The target is a bacterial YopX protein domain-containing protein: MDKNLNKFIYDRHSNIIFSLQNSRIRGIKFHNKTLTLKPDTLFRYIDNEEKEYTGEICFKNCDLDLCSVLIFNKTLGKGRFMGNAVSLEEFMGSHKDSEFEIITEGYFGNTTTYSGWLWDEGKNPVSAIMYIWNSGNMEYCIDGEI

The starting antibody Fv, numbered sequentially along each chain: VH: QVQLQESGPGLVKPSETLSLTCTVSGFPVSDYMLHWVRQAPGKGLEWLGVISDGVPPKYNTPFTSRLTISVDTSKNQFSLKLSSVTAADTAVYYCARNLLNSPPHWGQGTLVTVSS VL: EIVLTQSPDFQSVTPKEKVTITCRASQSVVTRLHWYQQKPDQSPKLLIKHADELQSGIPSRFSGSGSGTDFTLTINSLEAEDAATYYCQQYYSLPLTFGQGTKLEIK

The predicted pose of the binder on its target:
């Protein structure tokens, strides 16, 4: 498979080329300073049609110590707005079977922000915010169209 | 240890209300999404609805006028009421925790027969 | 509502044979689809989650594949204990829906 034809380097100062809205991240890996997210789908709009793809999102030269997840206590019921901040590395260990549903995406400088819902262990979903810092490229590695 | 157990009358007369309770242990009902599913004899599985504590329940479209799902956090139970039943409502009724991205926990199921 | 259509409805099979069951969705569910096994008088048992992930404790002869609208459950070497009814279920959107079921019998 020729992976160079399916790799897209994303310039964070430009418009998005793939939408992750309503995608669910089910896998997170860190290896050799590269953080890799595995969403269940990536979206692109072509000719007024929504196209669905499988693939990965890679954050080159990522420092996990600068990455974190804010997890709120409750977002479907009543209660005080409270939560915990955990490092992304700790999140990867404690929530390996969860799905992070992305609702909004933010890209600015070396920072990426994903906000949405955390679906974990059959619990009521809670609001969560993932912060990713990396000084290298952000890349989409597309496996194929769904 | 997560467990769910359905209970209620096994026989209900036509036009009356079918009422079932799911008693759970190993988790608080307030923290989880809770589902009812039924299966008529010899037929497939049919999702009825889901409830979370403090949030209005969601019902499958054919049941919106007849179905009520509620939760009782003090008893760690959730319940189903189906009004105006007919023979078509004869089924095994299951309660379940999470039919979404995580593995579900099912009750054993209880047969409810609608008959004169 | 997302309709799931399984094929075949029924299949009588010989032990050791490869069995393929399909599930077609009326619209894309991405990979948000599960496969269950149900034996008489039992609750459904999860076999495959997220279209292709084998659930812990399930024999490796079971596998799943597919995405979007077309999904397949495969049993590579059928055992007698695999006689059961099999269901697909999507969790892409409410209402949650199941396929109509595929009953496997052993010859």
């Amino acid at each position: 498979m020729d992976k160079n034809l399916n790799k897209f380097i994303y310039d964070r100062h430009s418009n998005i080329i793939f939408s992750l809205q309503n995608s669910r991240i089910r896998g997170i890996k860190f290896h050799n300073k590269t953080l890799t997210l595995k969403p269940d789908t990536l979206f692109r709009y072509i000719d007024n049609e929504e196209k669905e793809y499988t693939g990965e999102i890679c954050f080159k030269n990522c420092d996990l110590d600068l990455c974190s997840v804010l997890i709120f206590n409750k977002t479907l019921g009543k209660g005080r707005f409270m939560g915990n901040a955990v490092s992304l590395e700790e999140f990867m260990g404690s929530h390996k079977d969860s799905e992070f549903e992305i609702i909004t995406e933010g890209y600015f400088g070396n920072t990426t922000t994903y906000s949405g819902w955390l679906w974990d262990e059959g619990k009521n979903p809670v609001s969560a915010i993932m912060y990713i810092w990396n000084s290298g490229n952000m890349e989409y590695c597309i496996d194929g169209e769904i | 240890q997560v467990q769910l157990q359905e209970s209620g009358p096994g026989l209900v007369k036509p036009s009356e209300t079918l009422s079932l309770t799911c008693t759970v242990s190993g988790f608080p009902v307030s923290d989880y999404m809770l589902h009812w599913v039924r299966q008529a004899p010899g037929k497939g599985l049919e999702w009825l609805g889901v409830i979370s504590d403090g949030v209005p329940p969601k019902y499958n479209t054919p049941f919106t006028s007849r179905l009520t799902i509620s939760v009782d956090t003090s008893k760690n139970q959730f319940s189903l009421k189906l009004s105006s039943v007919t023979a078509a409502d004869t089924a095994v009724y299951y309660c379940a925790r999470n039919l979404l991205n995580s593995p579900p926990h099912w009750g054993q199921g209880t047969l409810v027969t609608v008959s004169s | 509502e997302i309709v799931l259509t399984q094929s075949p409805d029924f299949q009588s099979v010989t032990p050791k044979e490869k069995v393929t069951i399909t599930c077609r969705a009326s619209q894309s569910v991405v990979t948000r689809l599960h496969w269950y096994q149900q034996k008489p008088d039992q609750s459904p048992k999860l076999l495959i989650k997220h279209a292709d992930e084998l659930q812990s404790g399930i024999p490796s002869r079971f596998s799943g594949s597919g995405s979007g609208t077309d999904f397949t459950l495969t049993i590579n070497s059928l055992e007698a204990e695999d006689a059961a009814t099999y269901y697909c279920q999507q969790y892409y959107s409410l209402p949650l829906t199941f396929g109509q079921g595929t009953k496997l019998e052993i010859k």

All structures here are computed rather than measured, so read every binding effect as a prediction.

Is heavy-chain S30D/Y32F/S52V a gain-of-affinity mutant? No, predicted affinity falls sharply. Asp30 keeps the backbone hydrogen bond to target Asn124, and Phe32 still rests against target Gly122 and Lys123. Val52, however, lacks the hydroxyl that bonded to Asn124, a plausible cause that this combination cannot isolate.

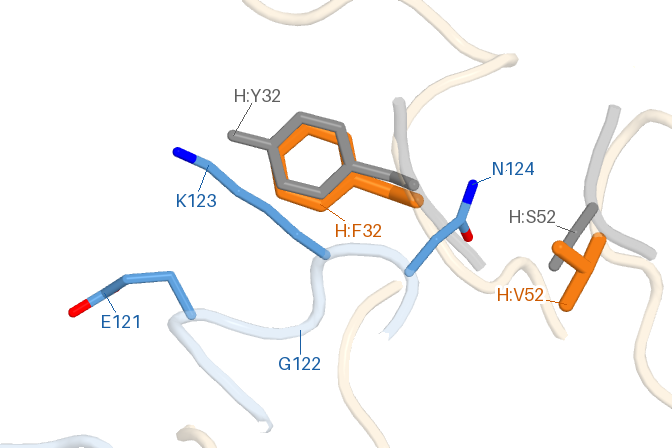
Heavy-chain Y32F/S52V near target Gly122, Lys123 and Asn124, with old side chains gray, new ones orange and target residues blue. Here and below, any dashes link polar atoms that lie close in one sampled model; the text goes by what most predictions agree on, which may be fewer bonds.

Is it correct to say that light-chain T31W/R32L/Y91K outperforms the starting design? Incorrect; it is predicted to bind far worse. The original residues bond to target Arg26, Asn22, Asp40 and Glu99. The mutant cannot be placed reliably, but hydrophobic replacements may suit this polar patch poorly.

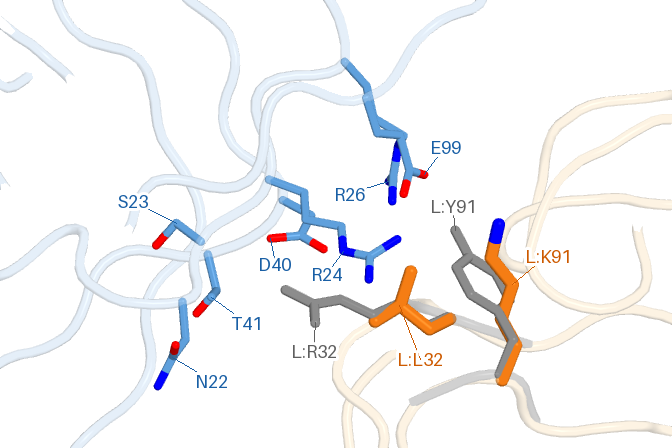
Light-chain R32L/Y91K, overlaid on the earlier pose, near target Asn22, Asp40 and Glu99.

Does heavy-chain S52L/N101D bind more tightly than the starting design? No, much less tightly, by prediction. Ser52 originally bonds to target Asn124, while Asn101 touches target Glu99 and bonds to the backbone of target Trp119. The new contacts are uncertain, though leucine offers no hydroxyl and aspartate could repel Glu99.

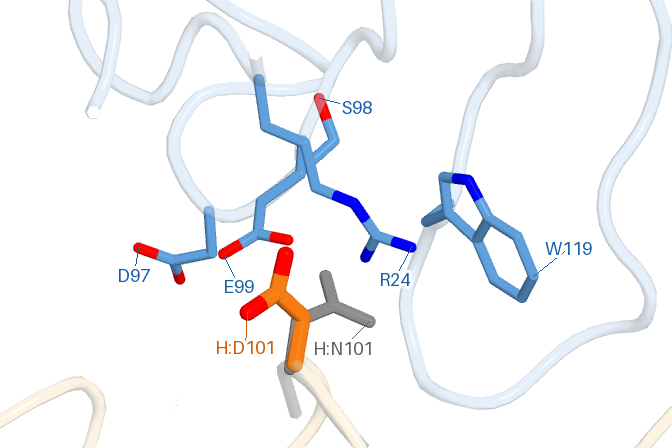
Heavy-chain N101D, overlaid on the earlier pose, near target Glu99 and Trp119.

If we swap in heavy-chain S102N and light-chain V30R/H50Y, does the binder hold on any differently? Yes, its predicted hold weakens. Arg30 bonds to the backbone of target Gln21, and Tyr50 to target Asp40, but Asn102 loses serine's bond to the target Glu121 backbone. Unchanged binder residues also lose contacts with target Trp119 and Glu99, which may outweigh the gains.

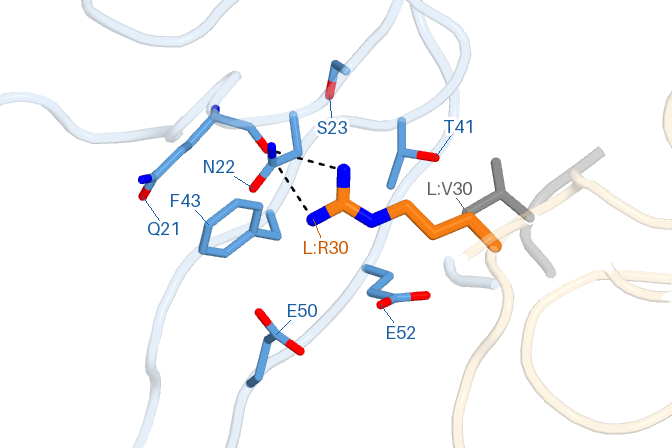
Light-chain V30R beside target Gln21, Thr41 and Phe43.

Does heavy-chain Y32T/S102I with light-chain Y91K gain affinity? No, computed affinity drops steeply. The substitutions remove a ring lying against target Gly122 and Lys123, plus hydrogen-bond partners for target Glu121 and Glu99. Those losses may matter, but no dependable binding geometry emerges to confirm it.

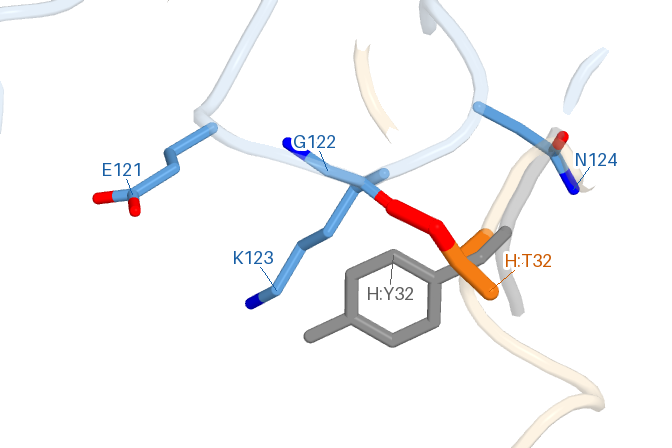
Heavy-chain Y32T beside target Gly122 and Lys123.

Would you expect heavy-chain Y32L/S102K with light-chain H50N to outperform the starting design? It is predicted to underperform badly. Heavy-chain Tyr32 and Ser102 contact the target loop around Gly122, and light-chain His50 leans on target Arg26. Losing both rings could loosen the fit, although the mutant's placement is unresolved.

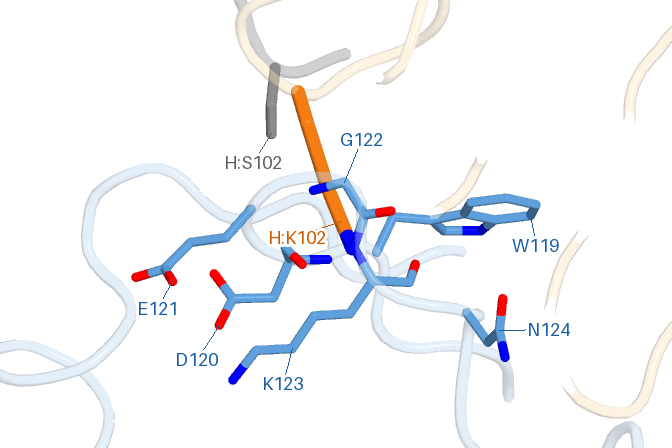
Heavy-chain S102K, overlaid on the earlier pose, near target Glu121 and Lys123.

Does heavy-chain S30Q/N101Y bind more tightly than the starting design? No, modelled binding is far weaker. Gln30 preserves the backbone bond to target Asn124. Tyr101 trades asparagine's bond to the target backbone at Trp119 for bonds at Asp120 and Gly122. Meanwhile, heavy-chain Leu100 loses target Trp119 and heavy-chain Ser102 loses target Glu121, suggesting that the bulky ring displaces its neighbors.

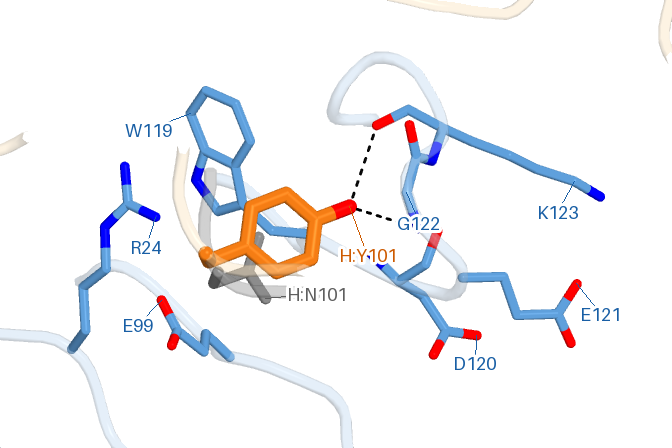
Heavy-chain N101Y among target Glu99, Trp119, Asp120 and Gly122.

If we introduce heavy-chain L100V and light-chain S28F/T31I, does the hold change? Yes, it is predicted to loosen greatly. Valine shortens the side chain touching target Trp119, while the light-chain substitutions remove hydroxyls where the binder bonded to target Glu52 and Arg26. Without a trustworthy model of the complex, these remain possible explanations.

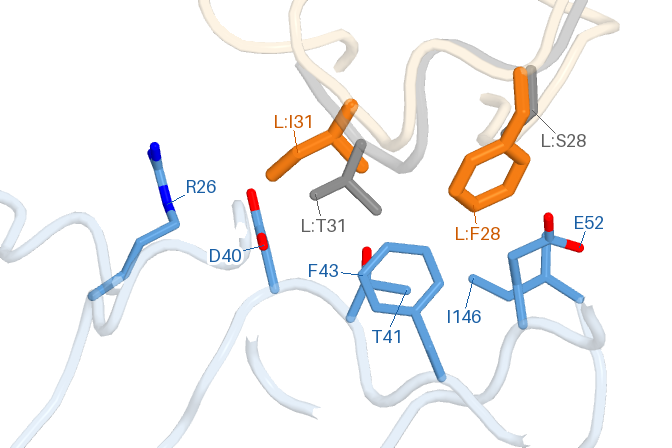
Light-chain S28F/T31I near target Arg26 and Glu52.

Is heavy-chain S30L with light-chain T31Y a gain-of-affinity combination? No, it reduces predicted affinity. Leu30 retains the backbone bond to target Asn124. Tyr31 reaches target Thr54 and Ile146 but gives up threonine's bond to target Arg26, which now pairs with light-chain Glu53. Bonds to target Glu121 and Glu99 also vanish, so the added packing seems insufficient compensation.

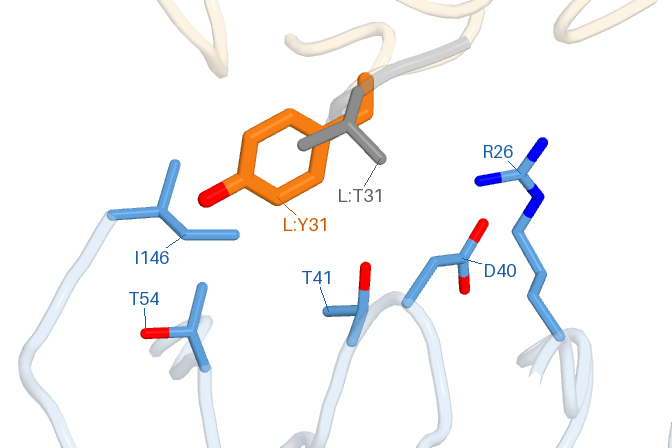
Light-chain T31Y near target Arg26, Thr54 and Ile146.

Is it correct to say that heavy-chain G54T with light-chain V30I outperforms the starting design? Correct; predicted binding improves. Thr54 settles against target Asn124, where glycine made no lasting contact. Ile30 keeps valine's contacts with target Asp40 and Thr41, perhaps filling the space better. Either could help, and both carry forward in the best design so far.

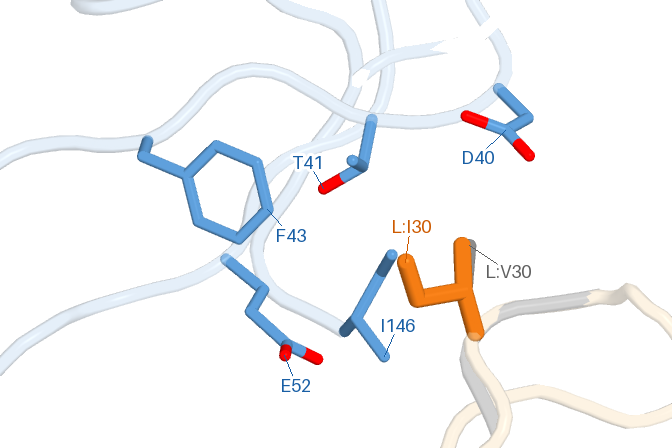
Light-chain V30I beside target Asp40 and Thr41.

Does adding heavy-chain N101D and light-chain R32S give tighter binding than the best design so far? No, computed binding is much weaker. Aspartate again brings negative charge toward target Glu99. Arg32 sits near the like charges of target Arg24 and Arg26, but removing it sacrifices a salt bridge to target Asp40. Either change could hurt, and the new arrangement is uncertain.

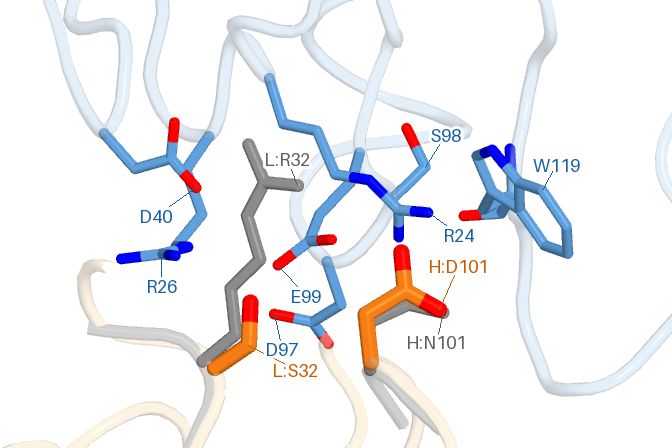
Heavy-chain N101D and light-chain R32S, overlaid on the earlier pose, near target Arg24, Asp40 and Glu99.

If we swap in heavy-chain S30P/L100V and light-chain Y92T, does the binder hold on differently? Yes, it loses hold in the prediction. Pro30 still bonds to target Asn124, Val100 still touches target Trp119, and light-chain position 92 stays disengaged. The cost may be indirect, since heavy-chain Met33, heavy-chain Ser102 and light-chain Tyr91 lose bonds to target Gly122, Glu121 and Glu99, respectively.

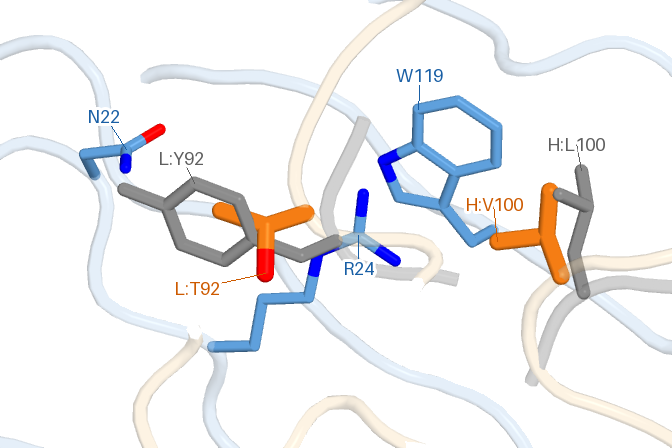
Heavy-chain L100V and light-chain Y92T with target Asn22, Arg24 and Trp119.

Is heavy-chain S30G/V55L with light-chain Y92R a gain-of-affinity mutant? Yes, predicted affinity improves. Gly30 keeps the backbone bond to target Asn124, which needs no side chain. Previously disengaged positions now reach the target: Leu55 grazes its Leu76 and Pro125, and Arg92 forms a salt bridge with its Glu52. That charge pairing plausibly contributes, though it is not tested alone. All three substitutions carry forward.

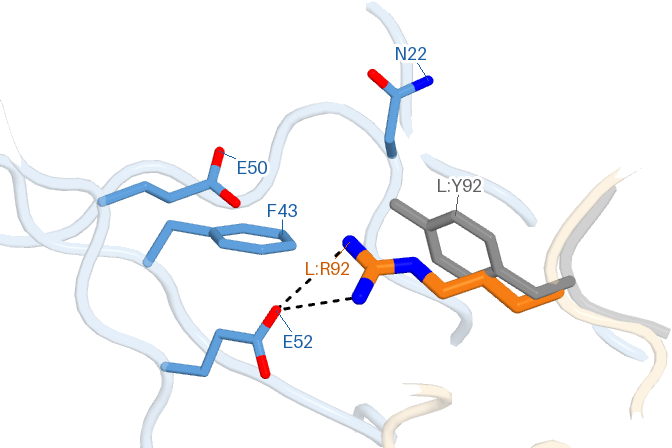
Light-chain Y92R near target Glu50 and Glu52.

Is it fair to say that heavy-chain P57T/L99A/P104G outperforms the best design so far? It is; modelled binding improves, and these substitutions are kept. Their direct contacts explain little: none of the old residues steadily touches the target, and Ala99 only brushes its Gly122. Removing prolines may let the loops resettle. Heavy-chain Leu55 now meets target Trp119 and heavy-chain Asn98 bonds to the Gly122 backbone. In exchange, heavy-chain Leu100 leaves Trp119, and heavy-chain Asn101 loses its bond there and its contact with target Glu99.

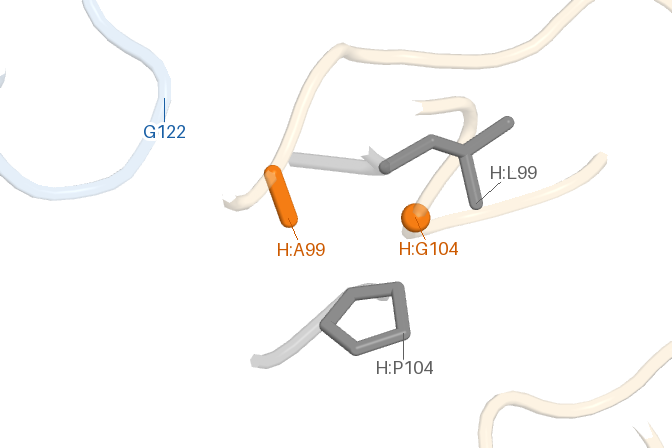
Heavy-chain L99A/P104G with target Gly122.

Does heavy-chain D53Q with light-chain S28Y/H50F bind more tightly than the best design so far? No, it is expected to bind less tightly. Gln53 keeps a backbone bond to target Asn124. Tyr28 and Phe50 make packing contacts but forfeit the hydrogen bonds of serine and histidine to target Glu52 and Glu99, and light-chain Arg92 loses a salt bridge to target Glu50. New interactions elsewhere with target Arg26, Asp97 and Glu99 apparently fail to compensate.

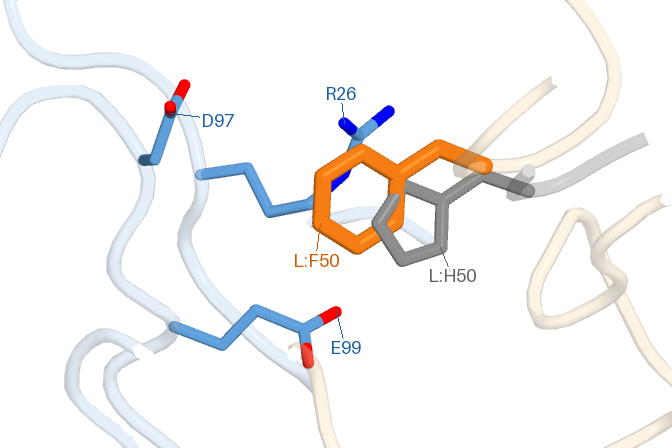
Light-chain H50F near target Arg26, Asp97 and Glu99.

The best design overall combines heavy-chain S30G/G54T/V55L/P57T/L99A/P104G with light-chain V30I/Y92R. Its interface is modelled with confidence, and it is predicted to bind far better than the start.

Its sequence is: VH: QVQLQESGPGLVKPSETLSLTCTVSGFPVGDYMLHWVRQAPGKGLEWLGVISDTLPTKYNTPFTSRLTISVDTSKNQFSLKLSSVTAADTAVYYCARNALNSPGHWGQGTLVTVSS VL: EIVLTQSPDFQSVTPKEKVTITCRASQSVITRLHWYQQKPDQSPKLLIKHADELQSGIPSRFSGSGSGTDFTLTINSLEAEDAATYYCQQYRSLPLTFGQGTKLEIK

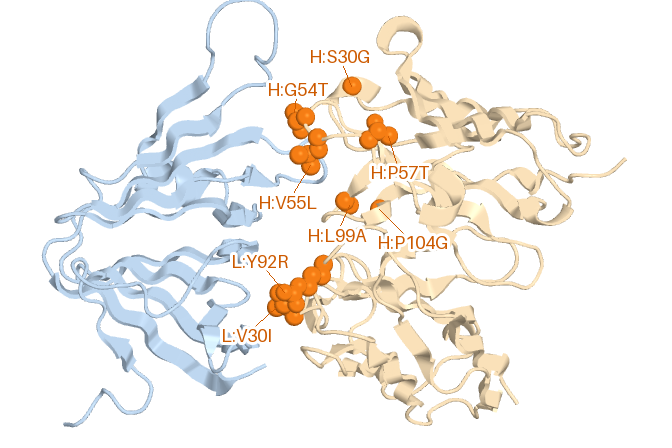
The final complex, with the target pale blue, the binder pale orange and side chains that differ from the start as orange spheres.

So what does this target want from a binder? Along its loop from Gly122 to Pro125, the predictions favor hydrogen bonds from the heavy-chain backbone at positions 30, 31, 33 and 53, supported by the ring of heavy-chain Tyr32 and the compact polar heavy-chain residues Ser52, Thr54 and Asn98. Hydrophobic heavy-chain Met33 and Leu55 cover target Trp119 and Pro125, with Leu55 also reaching target Trp117.

On the target's charged face, the predictions favor matched polar partners. Light-chain Arg32 pairs with target Asp40, and light-chain Arg92 with target Glu50 and Glu52. Light-chain Ser28, Thr31, His50 and Tyr91 supply hydrogen bonds to target Glu52, Arg26 and Glu99, while light-chain Ile30 adds branched hydrophobic packing.

The predictions disfavor mutants that replace these polar partners with hydrophobic or bulky residues, or that put aspartate or tyrosine in place of heavy-chain Asn101. Because substitutions always come in groups here, each preference is an inference. Together they favor gaining contacts from idle positions at the interface while preserving the polar network already there.